User: The target is the bacterial transcriptional regulator MntR: MAITEAVENYLETILILSKKQPDVHAIDICSYLGYSRPTVSIILKKMKDEGLVTVDNDNHIRLTDSGLEVAERIYDRHEILSEFFEFLGVDRDTAAEDACKVEHDLSPATFRLLKEHYLKISGENKGE
The starting antibody Fv is: VH: QVQLQESGAELVRPGASVKLSCKASGYISINDLLNWVKQRPGQGLEWIGNINLRSGNINYNQKFKDKATLTVDKSSNTAYIQLSSPTSEDSAVYYCTRDTPIRNYWGQGTTLTVSA VL: DIQLTQSPALMSASPGEKVTMTCSASSSVYFIYWYQQKPRSSPKPWIYLTSRLKSGVPARFSGSGSGTSYSLTISSMEAEDAATYYCQQYDSDSVTFGGGTKLELK

Here is the predicted structure of the unmutated complex.
Amino acid sequence: MAITEAVENYLETILILSKKQPDVHAIDICSYLGYSRPTVSIILKKMKDEGLVTVDNDNHIRLTDSGLEVAERIYDRHEILSEFFEFLGVDRDTAAEDACKVEHDLSPATFRLLKEHYLKISGENKGE
Amino acid sequence: QVQLQESGAELVRPGASVKLSCKASGYISINDLLNWVKQRPGQGLEWIGNINLRSGNINYNQKFKDKATLTVDKSSNTAYIQLSSPTSEDSAVYYCTRDTPIRNYWGQGTTLTVSA
Amino acid sequence: DIQLTQSPALMSASPGEKVTMTCSASSSVYFIYWYQQKPRSSPKPWIYLTSRLKSGVPARFSGSGSGTSYSLTISSMEAEDAATYYCQQYDSDSVTFGGGTKLELK
Repeated sequence: MAITEAVENYLETILILSKKQPDVHAIDICSYLGYSRPTVSIILKKMKDEGLVTVDNDNHIRLTDSGLEVAERIYDRHEILSEFFEFLGVDRDTAAEDACKVEHDLSPATFRLLKEHYLKISGENKGE
Repeated sequence: QVQLQESGAELVRPGASVKLSCKASGYISINDLLNWVKQRPGQGLEWIGNINLRSGNINYNQKFKDKATLTVDKSSNTAYIQLSSPTSEDSAVYYCTRDTPIRNYWGQGTTLTVSA
Repeated sequence: DIQLTQSPALMSASPGEKVTMTCSASSSVYFIYWYQQKPRSSPKPWIYLTSRLKSGVPARFSGSGSGTSYSLTISSMEAEDAATYYCQQYDSDSVTFGGGTKLELK
């Protein structure tokens, strides 16, 4: 199933919010991303229809196993790319911003090789 | 290899202020929280509080509000916990932990012994 | 604040037995995290996001649950699994640990 960059950003956001609060609502996504309620509602319906989230009777948004897999994968890319850019000398805020722009566009093979290379040259633990 | 570098073991007298440190390595995002966790010998884990390494925002367990003071030096990504008026009840291993949405790191722990 | 209650506090299992321990929350939580701790060692992240195994954790471990009821299961006990297991959750950036379940080899 093709997952758009917009959907990936929303799933990542829900994962981030899950560490801040026991329940996630559309308004929390609006506040985090700076988007309008109608905009968020459209993407939530798409994600629900695609089986990436559920919305219960109290409007609590939960990641399904499929949605969680996508969210976790994209956040891993965000962390690795942000770390790599900062390792190259990019300032912290720019590194995070550029990671957000790039993390959705890399093929799995390209990202895997980039991650392996970064971990090797940084002298850090080998993915432990 | 070490994601968190903690200060070494401390032996202090009751009432002598003590400050423990934990330096975080690598990229620090706005979503990173550095937690302090206490464990007395033979006892469970108690969360003391956390600090956001980027914003400096602090959350305390109410039990520890009058005992612990959390600070961060953002330029070095080093978090500190200061324990006021230590007693034998404060003798424990103190862990720093670092949380991101998908990763969790634990230090080896710093043993604090408060003796008469 | 949310309280986590782990049951049982102490249990024993023979090699090969299925082990299930629980973590009950006083109100709904989004995810539960599990840690394994052996004597004289720091806790190790074990299961995260309720059901995801940390790298290096044996496939005999699993986590499940939702709402207020969560569990850690070992499909077939091995001697190296004897340890204390803690559950943890987040609420408003605050953290709560359960009291722990000590699992002993019988």
Where do they meet?

Advisor: The site is mostly helical, with a hydrophobic patch at L15, L68 and Y75, an acidic stretch at E72, D76 and E79, and a helix end and loop spanning S18 to P22. Residues marked VH or VL are the binder's, numbered sequentially along each chain; unmarked ones are MntR's. All structures and binding effects here are computed, not measured.

User: If a variant with VH Y27I, VH R54E and VL Y30V were made, would it lose grip?

Advisor: VH Y27 rests on S82 and E83, VH R54 pairs with D93, and VL Y30 lies against S18, P22 and R62. Yes, the predicted grip loosens sharply, and no reliable pose emerges. Lost aromatic packing or an acid facing D93 could be responsible. The starting design remains our template.

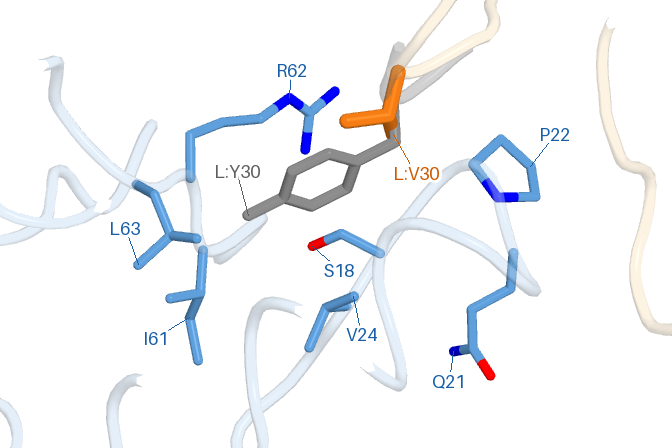
VL Y30V near S18, P22 and R62, with the old side chain gray, the new orange and target residues blue. These views use one predicted model apiece and draw its polar contacts as dashes; only those that persist from model to model count as bonds in the text.

User: Imagine the template with only VH T100N and VL Y30N changed. How would affinity compare?

Advisor: VH T100 hydrogen-bonds to K19 and E79, and VL Y30 to the I61 and L63 backbone. Predicted affinity is higher. VH N100 keeps the E79 bond, while VL N30 bonds to R62 and the backbone of S18, Q21 and P22. A small amide probably suits that exposed backbone, though neither mutation is isolated. Both enter the template.

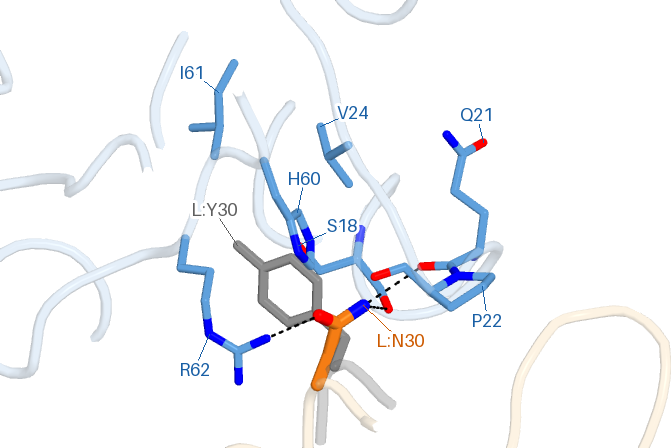
VL Y30N beside S18, Q21, P22 and R62.

User: Say what VH I28K, VH I102R and VL Y90L do to the interaction.

Advisor: VH I28 grazes R92, VH I102 sits against E72, Y75 and D76, and VL Y90 against K19. The modelled interaction loosens greatly, leaving no trustworthy pose. Despite the nearby acids, arginine may fit poorly where isoleucine packs.

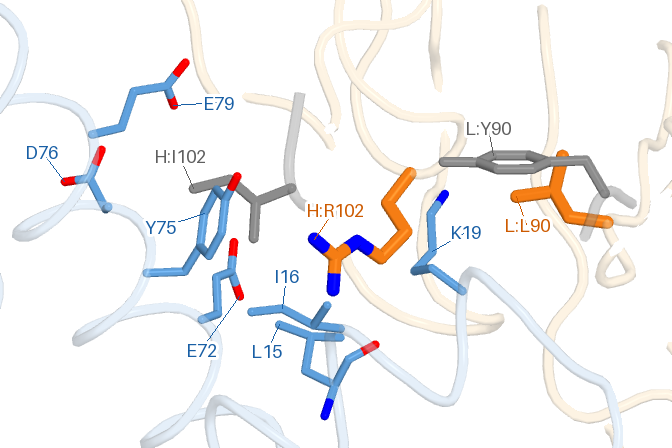
VH I102R and VL Y90L overlaid on the template's pose near K19, E72, Y75 and D76.

User: Would VH N31F, VH R54W and VL F31W cost the binder grip?

Advisor: VH N31 hydrogen-bonds to Y75, VH R54 meets R92 and D93, and VL F31 covers L15, S18 and L68. Yes, the predicted grip is far looser. There is no dependable structure, but the added bulk may crowd the interface.

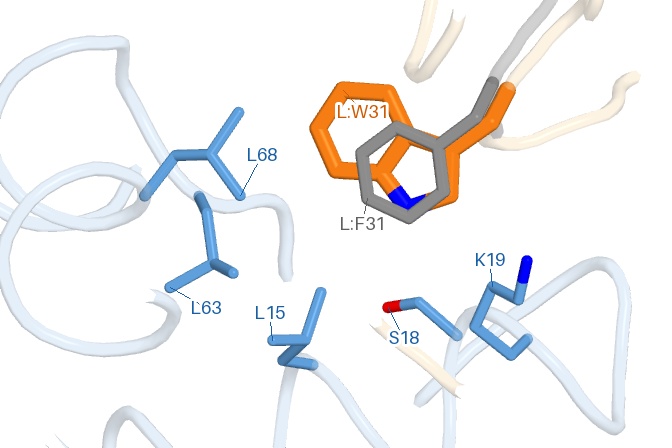
VL F31W beside L15, S18 and L68.

User: Picture the template with VH N31S and VL S92F. How does affinity compare?

Advisor: VH N31 bonds to Y75, and VL S92 to K20, backbone to backbone. Computed affinity is lower. VL F92 keeps its bond and adds packing on Q21 and P22, but VH S31 only brushes I16 and Y75. Weaker contact there may outweigh the gain.

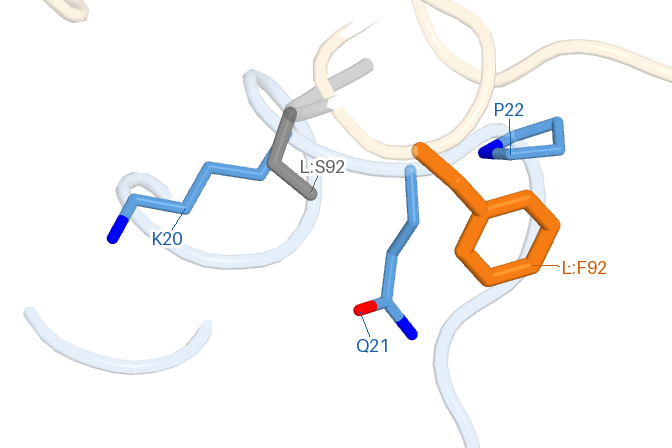
VL S92F near K20, Q21 and P22, with the template overlaid on the new pose.

User: What do VH P101R and VL S92A do to the interaction?

Advisor: VH P101 nestles against L15, I16 and Y75, and VL S92 bonds to K20. Nothing notable is predicted; the interaction holds. The binder shifts and VL A92 loses contact, while VH R101 forms a salt bridge with E79 that perhaps compensates. The template stays.

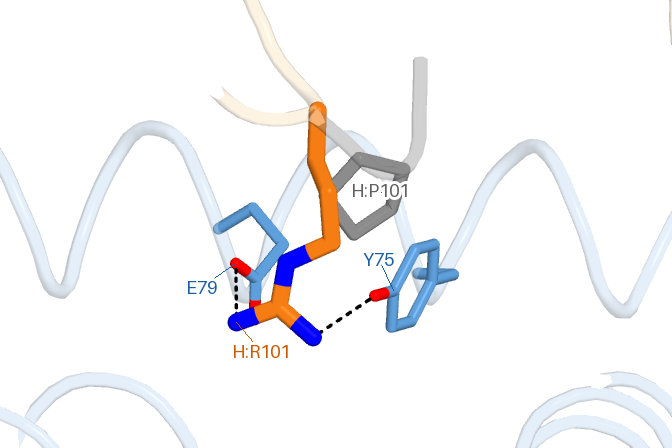
VH P101R near Y75 and E79, with the template overlaid on the new pose.

User: Would a variant with VH I28D, VH I102K and VL V29W lose grip?

Advisor: VH I28 skims R92, VH I102 packs around Y75, and VL V29 has no lasting contact. Yes, its expected grip loosens greatly, with no credible pose. A long, charged replacement for VH I102 is again a suspect, though not the only one.

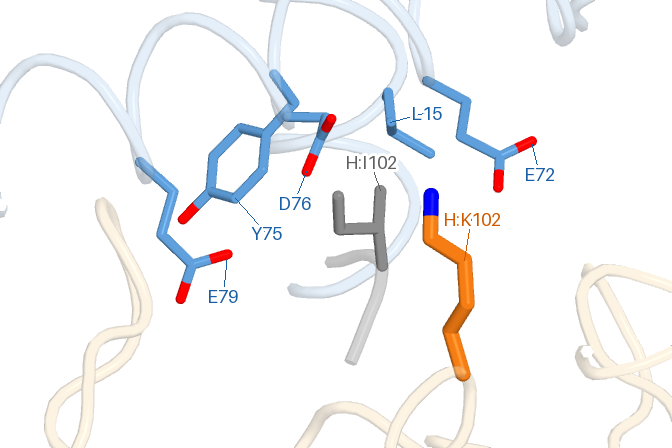
VH I102K overlaid on the template's pose near E72, Y75 and D76.

User: Imagine VH I28N, VH R98L and VH I102L instead. Where would affinity stand?

Advisor: VH I28 and VH R98 lightly touch R92 and E79 respectively, and VH I102 meets E72, Y75 and D76. Predicted affinity is lower. VH L102 keeps those partners and VH N28 bonds to E79, but VH Y27 leaves S82 and E83, which may explain the drop.

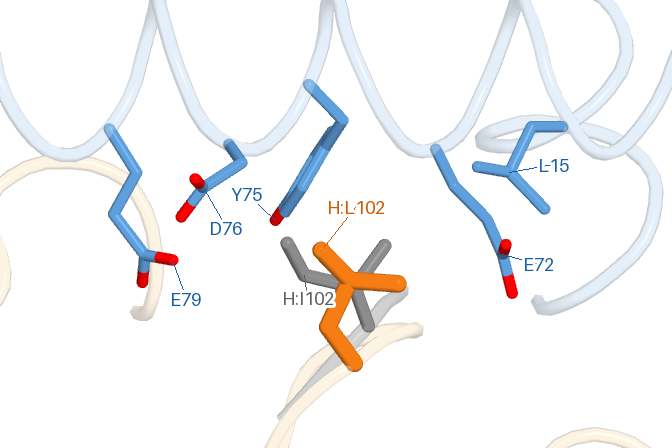
VH I102L beside E72, Y75 and D76.

User: Say how VH R98S, VH R103W and VL N30K affect the interaction.

Advisor: VH R98 grazes E79, VH R103 forms a salt bridge with D76, and VL N30 bonds to the helix end and R62. The predicted interaction is much looser, and the pose is uncertain. Plausibly the bridge is missed and R62 repels the lysine.

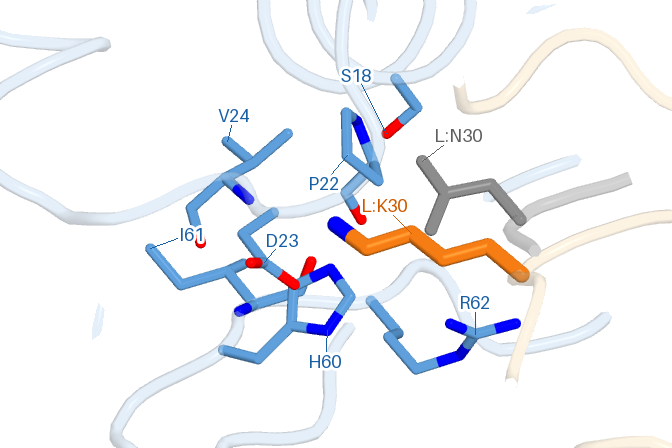
VL N30K overlaid on the template's pose near S18, P22 and R62.

User: With VH N31H, VH P101V and VL Y90T, would the grip loosen?

Advisor: VH N31 bonds to Y75, VH P101 contacts L15, I16 and Y75, and VL Y90 leans on K19. No, the modelled grip tightens. VH H31 packs against I16 and Y75, VH V101 against L15 and Y75, and VL T90 hydrogen-bonds to K19. VH S29 and VH N100 gain bonds to E79 and Y75 respectively. Added hydrogen bonds around the hydrophobic contacts probably help, and all three mutations join the template.

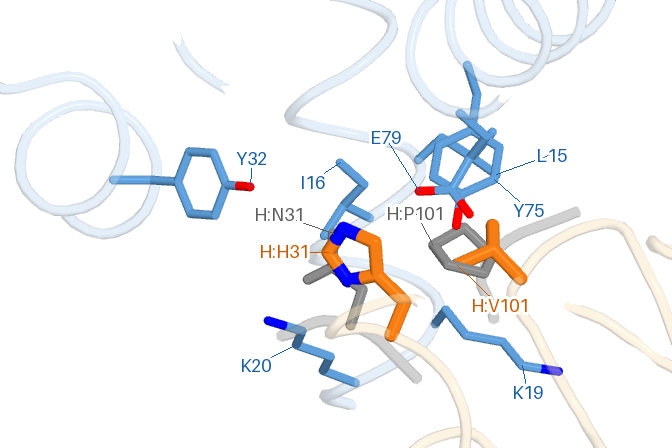
VH P101V and VH N31H beside L15, I16 and Y75.

User: Suppose only VL Y33V and VL L49W differ from that template. How does affinity compare?

Advisor: VL Y33 bonds to and lies along K19, while VL L49 touches L15 and L68. Expected affinity is lower. VL W49 additionally reaches S18 and L63, but VL F31 loses L15 and S18, and VL V33 lets go of K19. The tryptophan may simply displace its neighbour.

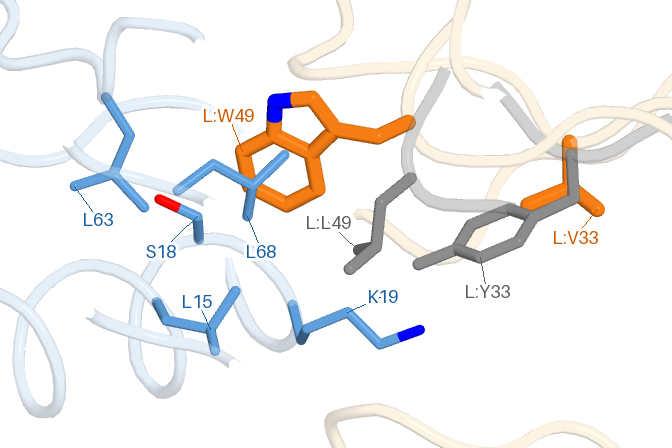
VL L49W and VL Y33V near L15, S18, K19 and L68.

User: What happens to the interaction with VH G26Y, VH R103M and VL R52K?

Advisor: VH G26 brushes E124, while VH R103 and VL R52 form salt bridges with D76 and E72 respectively. The computed interaction loosens greatly. The binder shifts and all three new residues make only glancing contact. Losing both bridges is the likely cause.

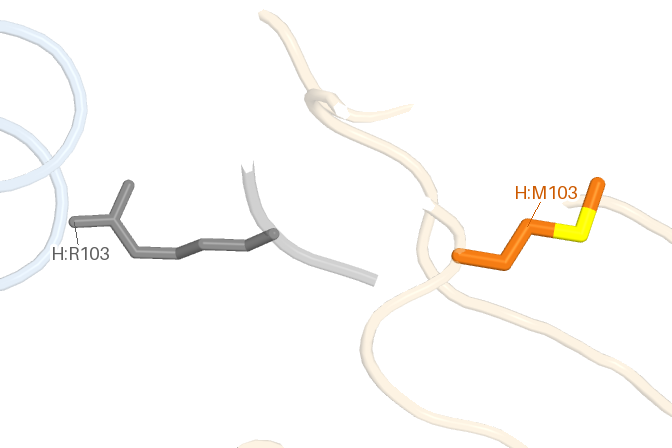
VH R103M, with the template overlaid on the new pose and no target residue close enough to draw.

User: Would VH S29A, VH Y105W and VL D91H weaken the grip?

Advisor: VH S29 bonds to E79, VH Y105 skims E128, and VL D91 rests on P22. Yes, the predicted grip loosens. VL H91 adds Q21, but the new VH residues touch little. VH R103 trades D76 for E79, and VH H31 and VH N100 lose contacts with Y75, so the cost may be indirect.

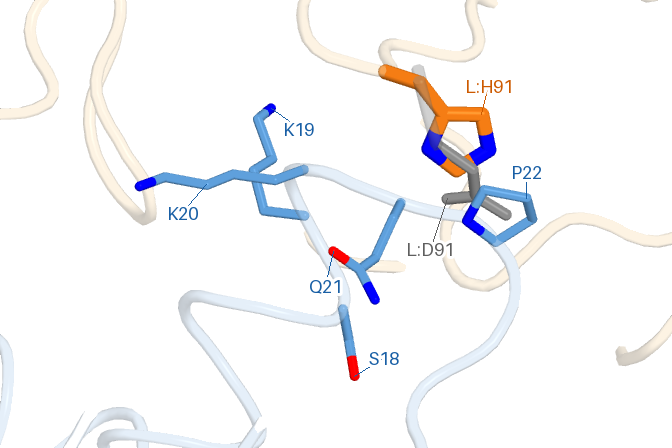
VL D91H beside Q21 and P22.

User: Imagine a variant with VH G26F, VH V101P and VL L49F. How would affinity compare?

Advisor: VH G26 grazes E124, VH V101 meets L15 and Y75, and VL L49 meets L15 and L68. Predicted affinity is roughly unchanged. In a shifted pose, VH F26 lies on G123 and E124 and VL F49 adds K19 and E72, but VH P101 only skims K19 and Y75. Gains and losses seem to cancel, and the template stays.

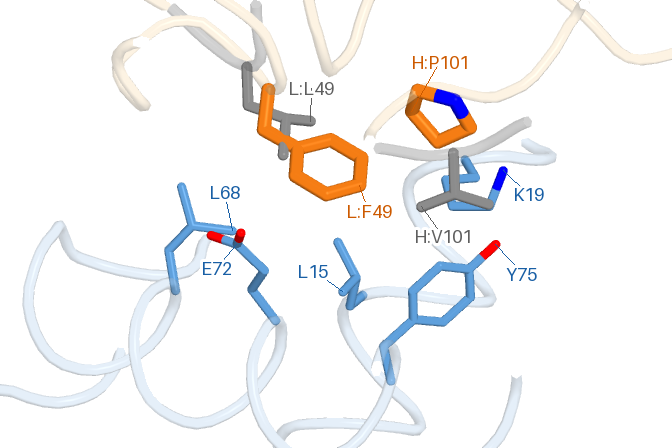
VL L49F and VH V101P near L15, K19, L68 and Y75.

User: Say what VH R54V, VH R103Y and VL N30D do to the interaction.

Advisor: VH R54 lies against R92, VH R103 pairs with D76, and VL N30 bonds to the helix end. The modelled interaction loosens sharply. The binder moves, both VH positions disengage, and VL D30 keeps only P22. Aspartate cannot donate the amide's hydrogen bonds, which probably compounds the lost salt bridge.

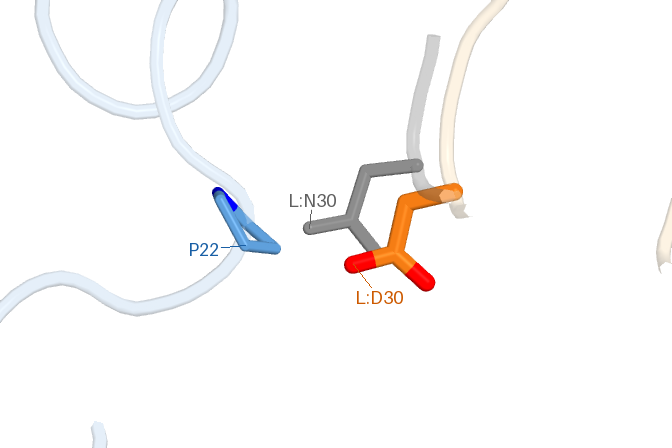
VL N30D near P22, with the template overlaid on the new pose.

User: If VH S29G, VH N104A and VL D91S were made, would the binder lose grip?

Advisor: VH S29 bonds to E79, VH N104 has no stable contact, and VL D91 rests on P22. No, the predicted grip tightens. VL S91 stays on P22 and neither new VH residue engages MntR, so their own contacts don't explain it. Glycine may let the loop adjust, since VH Y27 now bonds to E79. All three are kept.

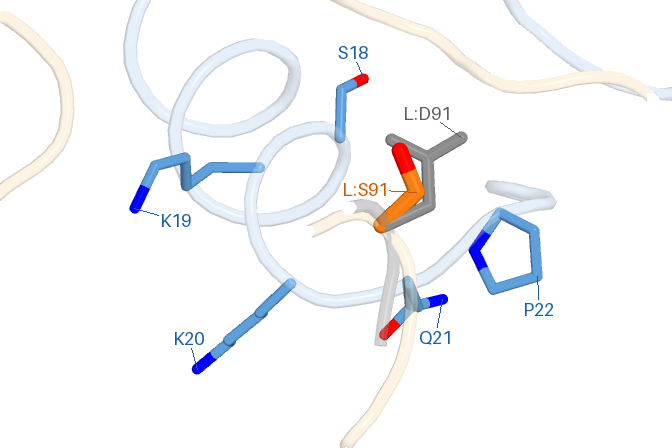
VL D91S beside K20, Q21 and P22.

User: Which design is best overall?

Advisor: The latest template, predicted to be far better than the start. It carries S29G, N31H, T100N, P101V and N104A in VH, and Y30N, Y90T and D91S in VL: VH: QVQLQESGAELVRPGASVKLSCKASGYIGIHDLLNWVKQRPGQGLEWIGNINLRSGNINYNQKFKDKATLTVDKSSNTAYIQLSSPTSEDSAVYYCTRDNVIRAYWGQGTTLTVSA VL: DIQLTQSPALMSASPGEKVTMTCSASSSVNFIYWYQQKPRSSPKPWIYLTSRLKSGVPARFSGSGSGTSYSLTISSMEAEDAATYYCQQTSSDSVTFGGGTKLELK

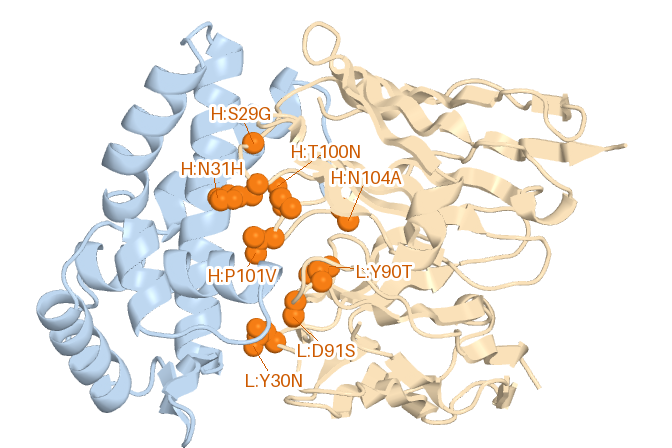
The final complex, with MntR pale blue, the binder pale orange and side chains that differ from the start as orange spheres.

User: What does MntR want from a binder?

Advisor: The predictions favor compact hydrophobic side chains at VH 101 and VH 102 against Y75, with VH H31, VL F31 and VL L49 covering the patch around L15, I16 and L68. Along the acidic helix, they favor arginines at VH 103 and VL 52 for D76 and E72, and hydrogen bonds from VH Y27 and VH N100 to E79 and from VL Y48 to E72. At the helix end, they favor small, neutral polar residues: VL N30, VL T90 and VL S91.

They argue against charge at VL 30 or VH 102, replacing VH R103, and tryptophan on the hydrophobic patch. Every variant combines mutations, so each single-position preference remains an inference.